# Side-chain changes at a nanobody interface with a Methylorubrum endonuclease

The starting design is a 124-residue nanobody (VHH) whose three CDR loops sit against a strand and neighbouring helices of an endonuclease from Methylorubrum.

Target sequence: MICAVYLLAHKRDGTLYLGVTKDLSRRIWEHKTKAAPGFSARYAVDRLVWYEVYDRIDEAIAPEKALKKWRRAWKVALIEAMNPDWSDLYERLNA

Starting design: QVQLQESGGGLVQAGDSLRLSCAASGRTLAISIMGWFRQAPGKEREFVAGIHWIGGSTHYADFVKGRFTISRDNVKNTVYLQMNSLKPEDTAVYYCAAKLYGVRGSVTEGYAYWGQGTQVTVSS

Structure prediction before any mutation:
């Protein structure tokens, strides 16, 4: 299991969703299958474009709150530093 | 590409302090965690301390016991290791390392970029 703060996108440079989870693979699967109700399901935001790993979930709270306050342009720069093609990183989680 | 350059090592006496610095350049926005490791002759390299780039969470090996403090300067893309109350057993080459976002493993694993190391020698 991977504790993570993560960003989903609908498409390249599209709508972003920020989340935090104890189990990244399961949580992204829930977004993709719409088993996770809310914003991501309503707007089909299910492409994993960025994430950061933590040992414990309580360590992810401060960075998640910090990222909520970031300007969109800064989040886009963060995504493009890791994932310039905005490819879906979900398959890499299971490799 | 990430380039790391350590500085601040040297010879000191037991009980002294040193501050190590590690300057990062290149694709610094891709850095998830900066860490310090050390390796004494004949021993395996071991994790000393790490700091997450976003949020600033810190992690320390048990042997540190509050003697060392890791910190960062986001403007300079630099991390520091403040080492207080140094002991002869702290003698080692100290390495700065960087882990990129998305690399699996604990805070002690998956570091892809490494500095050349700086020698710290603590005499009794």
């Amino acid at each position: 299991m991977i504790c993570a703060v993560y960003l989903l996108a609908h498409k390249r440079d599209g709508t972003l969703y920020l989340g935090v989870t104890k189990d990244l693979s399961r949580r992204i699967w829930e977004h993709k299958t719409k088993a996770a109700p809310g914003f991501s399901a309503r707007y089909a935001v299910d492409r994993l474009v960025w994430y950061e790993v933590y040992d414990r979930i309580d360590e992810a709270i401060a960075p998640e709150k910090a990222l909520k306050k970031w300007r969109r342009a800064w989040k886009v720069a963060l995504i493009e530093a890791m994932n310039p093609d905005w490819s879906d990183l979900y398959e890499r989680l299971n490799a | 590409q990430v380039q790391l350059q350590e500085s601040g090592g040297g010879l000191v006496q037991a009980g002294d302090s040193l501050r190590l610095s590690c300057a990062a350049s290149g694709r610094t926005l891709a850095i998830s965690i900066m860490g310090w490791f050390r390796q004494a002759p004949g021993k395996e390299r071991e994790f000393v301390a790490g700091i997450h780039w976003i949020g600033g969470s810190t992690h320390y090996a048990d042997f540190v016991k509050g003697r060392f403090t890791i910190s960062r300067d986001n403007v300079k893309n630099t991390v520091y290791l403040q080492m207080n109350s140094l002991k002869p057993e702290d003698t080692a080459v100290y390495y700065c390392a960087a882990k990129l976002y998305g690399v699996r493993g604990s805070v002690t694993e998956g570091y892809a970029y490494w500095g050349q190391g700086t020698q710290v020698t603590v005499s009794s």

Numbering is sequential along each chain rather than by an antibody scheme, and residues belong to the binder unless marked as the target's. In CDR1, R27 hydrogen-bonds to the backbone of target A81, A30 rests against that residue, and S32 hydrogen-bonds to target E52. In CDR2, H52 lies against target Y54, and I54 sits among target P63, L67, W70 and L78. In CDR3, Y101 meets target W50, E52, L78 and M82, while the G102 backbone hydrogen-bonds to target Y51. R104 lies along target I2 and hydrogen-bonds to the backbone of target L93.

Each variant is made from the best design so far, called the reference, and compared with it. All structures and outcomes are computed, without experimental confirmation.

## 1. L29I and I54Y

When L29I and I54Y are introduced, the predicted complex is much weaker. L29 only grazes the target in the reference, whereas I54 occupies a hydrophobic patch. Tyrosine may be too bulky or polar there, but the variant has no reliable pose and neither change is isolated.

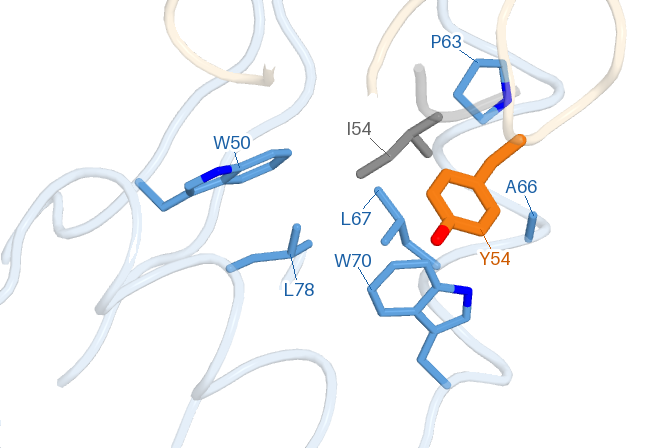
Binder I54Y, with the old side chain gray and the new one orange, beside target W50, P63, L67, W70 and L78 in blue. Dashes in these pictures mark polar contacts in a single prediction; only those that persist from model to model count as bonds in the text.

## 2. Y101E and G105D

For the Y101E and G105D variant, predicted affinity falls sharply. Y101 loses the ring that lies against target W50, L78 and M82, while G105 has little contact to lose. Added negative charge near target E52 may also be costly, although the new contacts are uncertain.

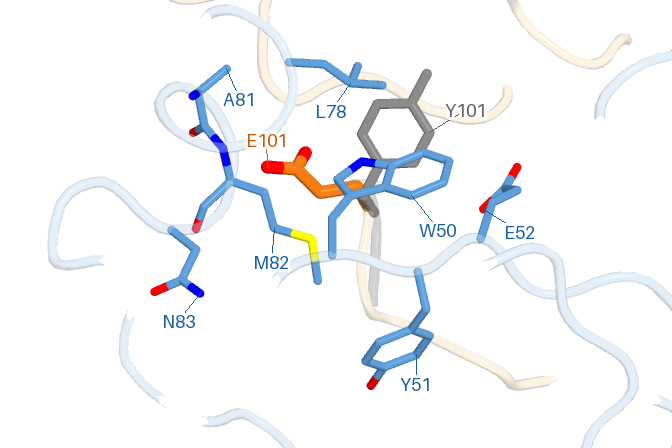
Binder Y101E, laid onto the reference pose, with target W50, E52, L78 and M82.

## 3. G55S and G102A

Together, G55S and G102A probably impair binding, as modelled. In the reference, G55 brushes target P63 and the G102 backbone bonds to target Y51. Either new side chain could disturb a close approach, but the variant cannot be placed with confidence.

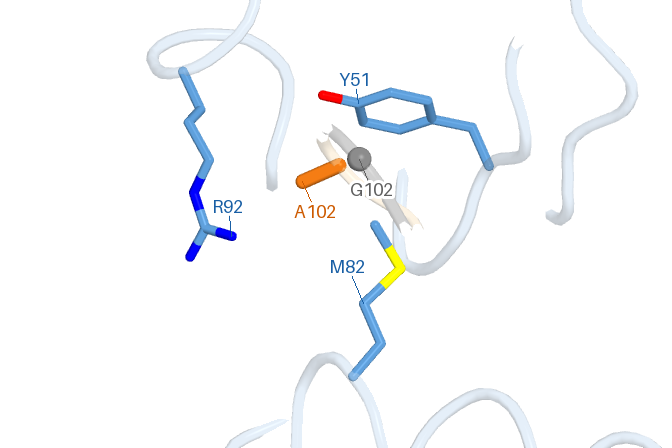
Binder G102A with target Y51, M82 and R92.

## 4. A30W

The binder is modified through A30W, and its computed affinity falls. Alanine's methyl group rests against target A81, on a helix. No dependable pose emerges for tryptophan, whose indole may need more room than this contact allows.

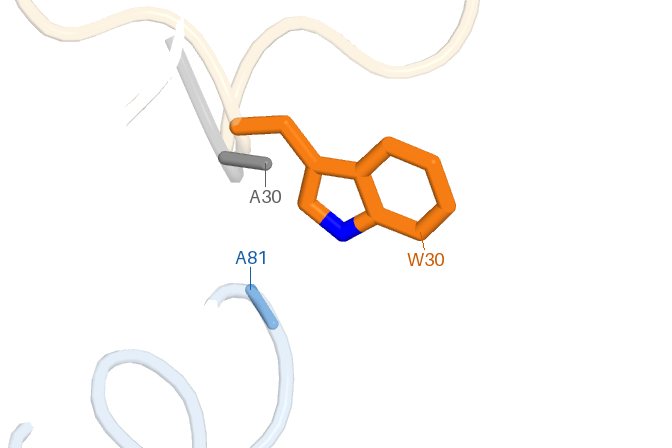
Binder A30W beside target A81.

## 5. G55W and S57R

The G55W and S57R variant is expected to bind more weakly than the reference. The original residues lightly touch target P63 and E59, respectively. Arginine could in principle pair with that glutamate, but the pose is unresolved, and two large side chains may crowd CDR2.

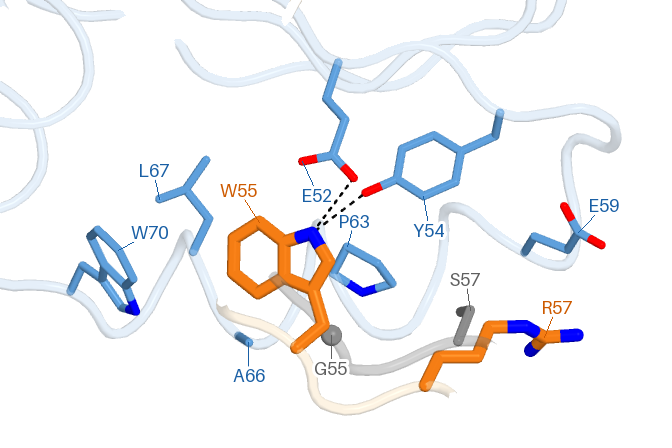
Binder G55W and S57R with target Y54, E59, P63, A66 and W70.

## 6. S32A

With S32A, the predicted complex is tighter, and this variant becomes the reference. Serine's hydrogen bond to target E52 gives way to simple packing, and G102 gains a backbone-to-backbone hydrogen bond with target Y51. Removing the hydroxyl may let the binder settle better against the target strand.

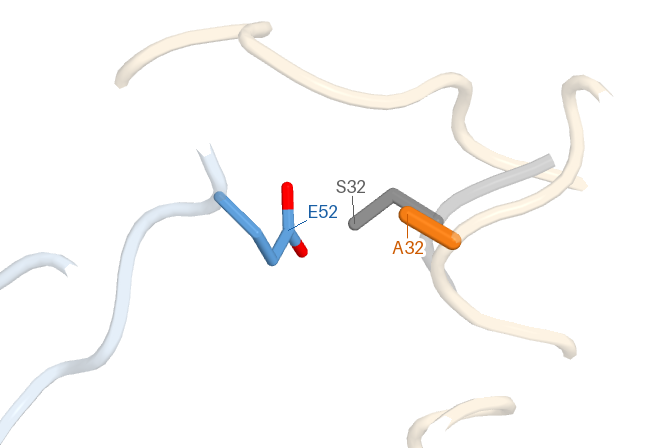
Binder S32A beside target E52.

## 7. G55S

For the G55S variant, predicted affinity falls far below that of the reference. Glycine skims target A62 and P63, whereas serine leaves the pose uncertain. A hydroxyl may suit this nonpolar spot poorly, and in this background the change is harmful without G102A.

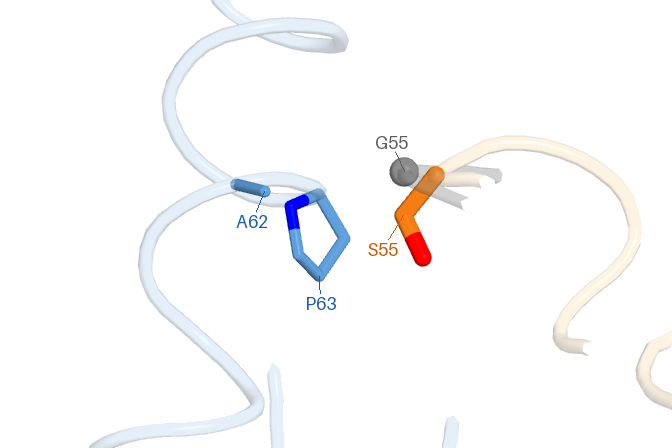
Binder G55S, laid onto the reference pose, with target A62 and P63.

## 8. S106R

S106R is predicted to make little difference to binding, and it is not retained. Both serine and arginine only skirt target D55. No salt bridge appears, so a nearby opposite charge does not by itself ensure a gain.

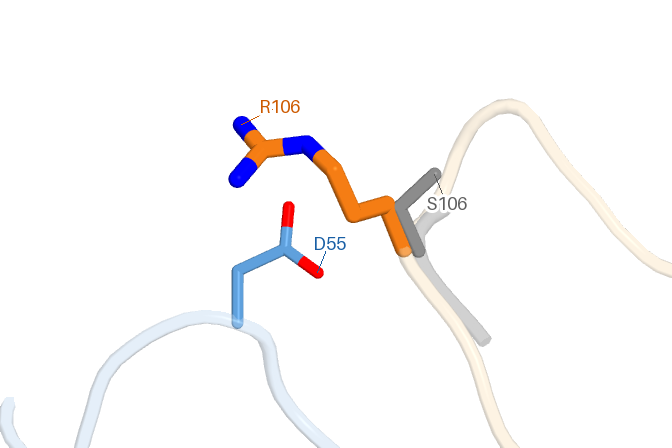
Binder S106R beside target D55.

## 9. S57W and Y101R

The binder receives S57W and Y101R, and its computed affinity drops steeply. S57 is peripheral, while Y101 covers a largely hydrophobic surface, and the variant has no trustworthy placement. Both charged replacements of Y101 accompany large losses, suggesting that the ring matters, though neither is tested alone.

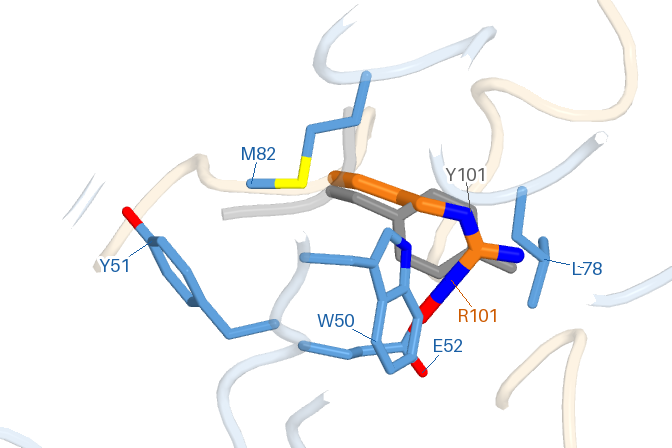
Binder Y101R with target W50, Y51, E52, L78 and M82.

## 10. H52R

The H52R variant is expected to bind more strongly, and it becomes the reference. Arginine keeps histidine's packing against target Y54 and adds a salt bridge with target E52 and a hydrogen bond to the backbone of target V53. Its long chain and charged tip plausibly explain the gain by reaching both partners.

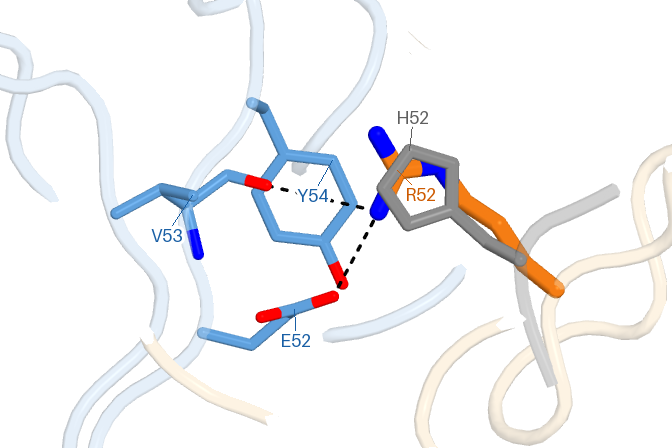
Binder H52R with target E52, V53 and Y54.

## 11. I33R and R52V

When I33R and R52V are introduced, the modelled complex is weaker. Position 33, previously marginal, takes over the bonds to target E52 and V53. V52 merely grazes target P63 and lacks the packing against target Y54, which suggests that the polar bonds alone do not reproduce what R52 provides.

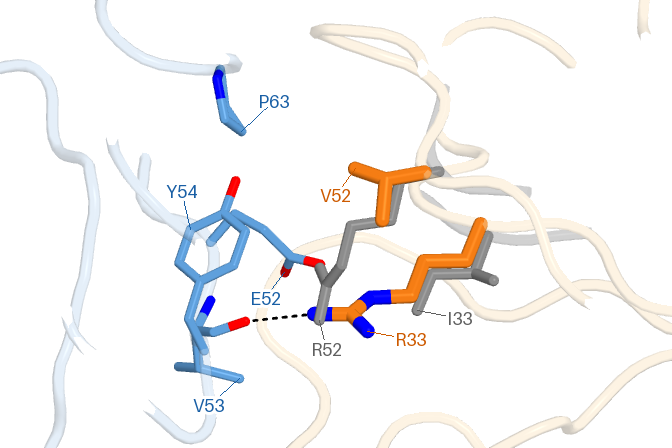
Binder R52V and I33R with target E52, V53, Y54 and P63.

## 12. L29F and L100P

For the L29F and L100P variant, predicted affinity falls. F29 turns a glancing contact into packing against target W70, A77 and L78, while position 100 still only brushes target E52. These contacts do not explain the loss, although proline might constrain CDR3 unfavourably.

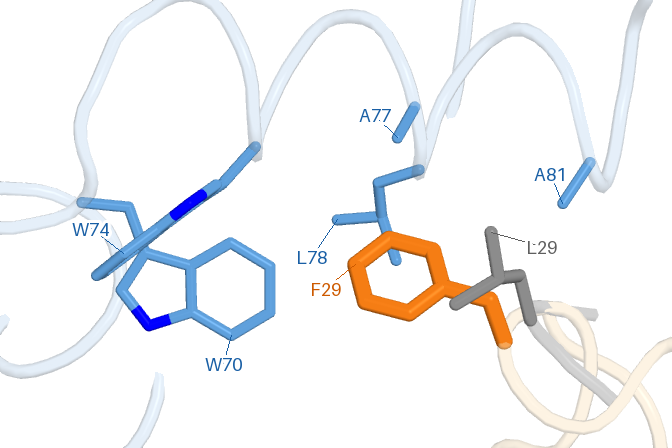
Binder L29F with target W70, W74, A77, L78 and A81.

## 13. A32G and W53M

A32G and W53M together are predicted to improve binding, and both are carried forward. Position 32 now makes only slight contact with target E52, as either alanine or glycine, and neither residue at 53 touches the target consistently. The contacts leave the gain unexplained, and neither change can be credited alone.

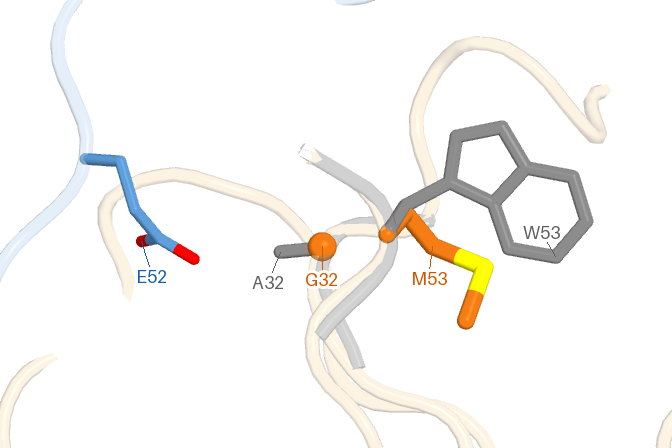
Binder A32G and W53M with target E52.

## 14. I33P and V103I

The binder is altered through I33P and V103I, and its computed affinity falls greatly. The original residues lie at the fringes of target E52 and V53, respectively. Proline removes a backbone hydrogen-bond donor and could distort CDR1, but the pose is unreliable and V103I may contribute.

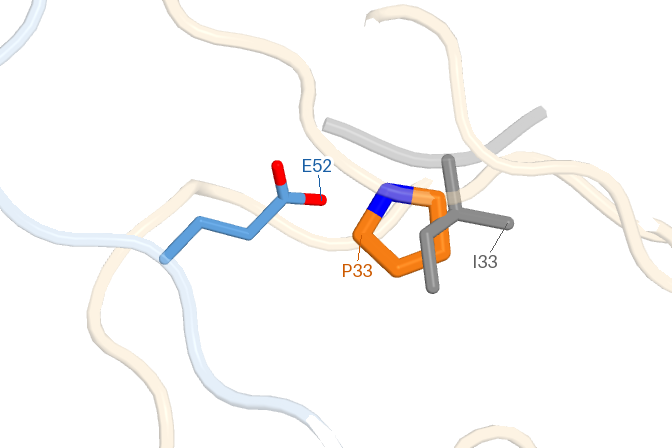
Binder I33P beside target E52.

## 15. G32N

The G32N variant is expected to bind far more weakly than the reference. Glycine just reaches target E52, and with asparagine the binder has no well-defined placement. Together with the serine and alanine results, this suggests that space at position 32 is limited.

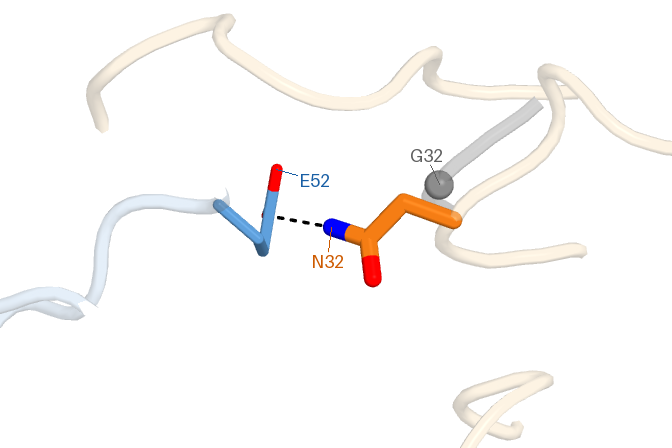
Binder G32N beside target E52.

## 16. G55P

When G55P is introduced, the predicted complex is about as tight as before, and the reference keeps glycine. Proline replaces light contact with packing against target A62 and P63, and the I54 backbone gains a hydrogen bond to target Y54. A cost in loop geometry may offset these additions.

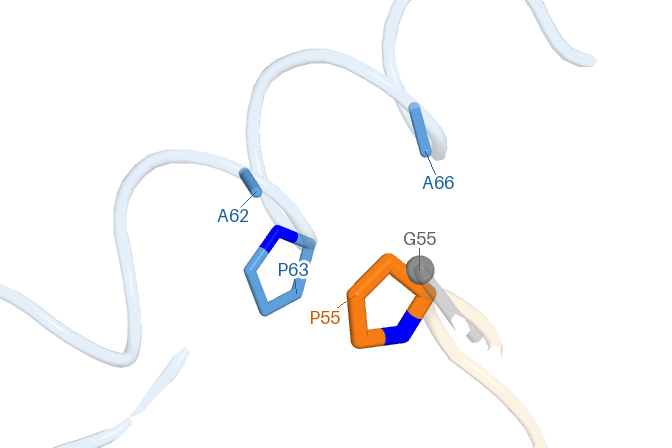
Binder G55P with target A62, P63 and A66.

## 17. G55F

G55F probably impairs binding, according to the prediction. Phenylalanine presses against target A62, P63 and A66, which glycine at most brushes. However, I54 loses its packing with target P63 and L78, and G102 loses a backbone hydrogen bond to target E52. The ring seems to gain its contacts by displacing more useful ones.

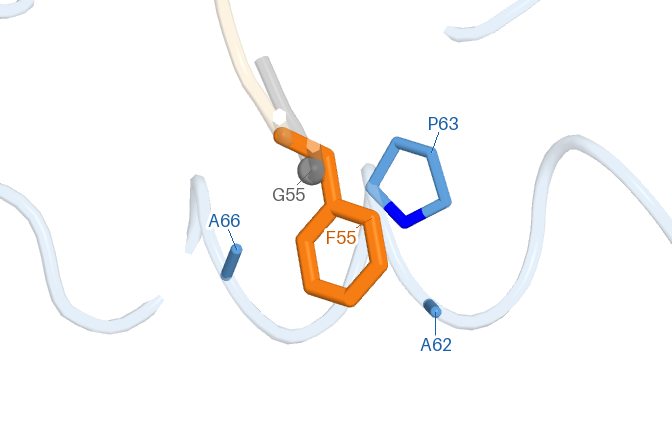
Binder G55F with target A62, P63 and A66.

## The resulting design and the target's preferences

The best design overall is variant 13, which differs from the start by S32G, H52R and W53M. Its interface is confidently modelled, and its predicted binding is far stronger than that of the starting design.

Final design: QVQLQESGGGLVQAGDSLRLSCAASGRTLAIGIMGWFRQAPGKEREFVAGIRMIGGSTHYADFVKGRFTISRDNVKNTVYLQMNSLKPEDTAVYYCAAKLYGVRGSVTEGYAYWGQGTQVTVSS

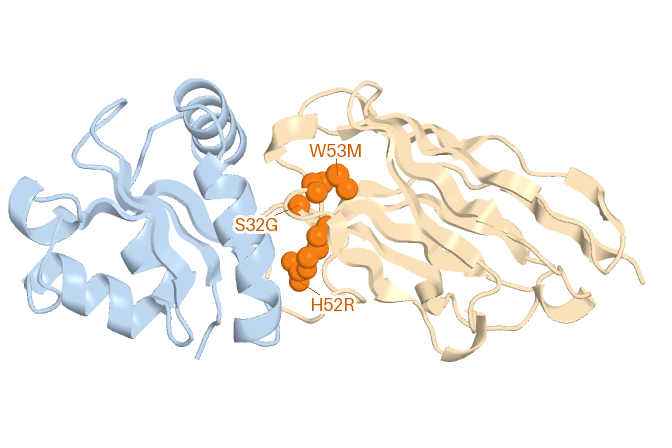
The whole final complex, with the target pale blue, the binder pale orange and side chains that differ from the start as orange spheres.

The predictions favour arginine at binder position 52, where it engages target E52, V53 and Y54 together. They also favour keeping aliphatic I54 against target W50, P63, W70 and L78, and aromatic Y101 against target W50, E52 and L78, although both are replaced only in paired changes. G102 bonds to the target strand through its backbone, R27 and the small A30 hold target A81, and R104 reaches target I2 and L93.

Position 32 appears to need a very small residue, either alanine or, alongside M53, glycine. Position 55 accepts glycine or proline, but neither serine nor phenylalanine. The predictions argue against bulk at 30 and 32, probably against charge at 101, and against new packing that comes at the expense of the I54 and G102 contacts.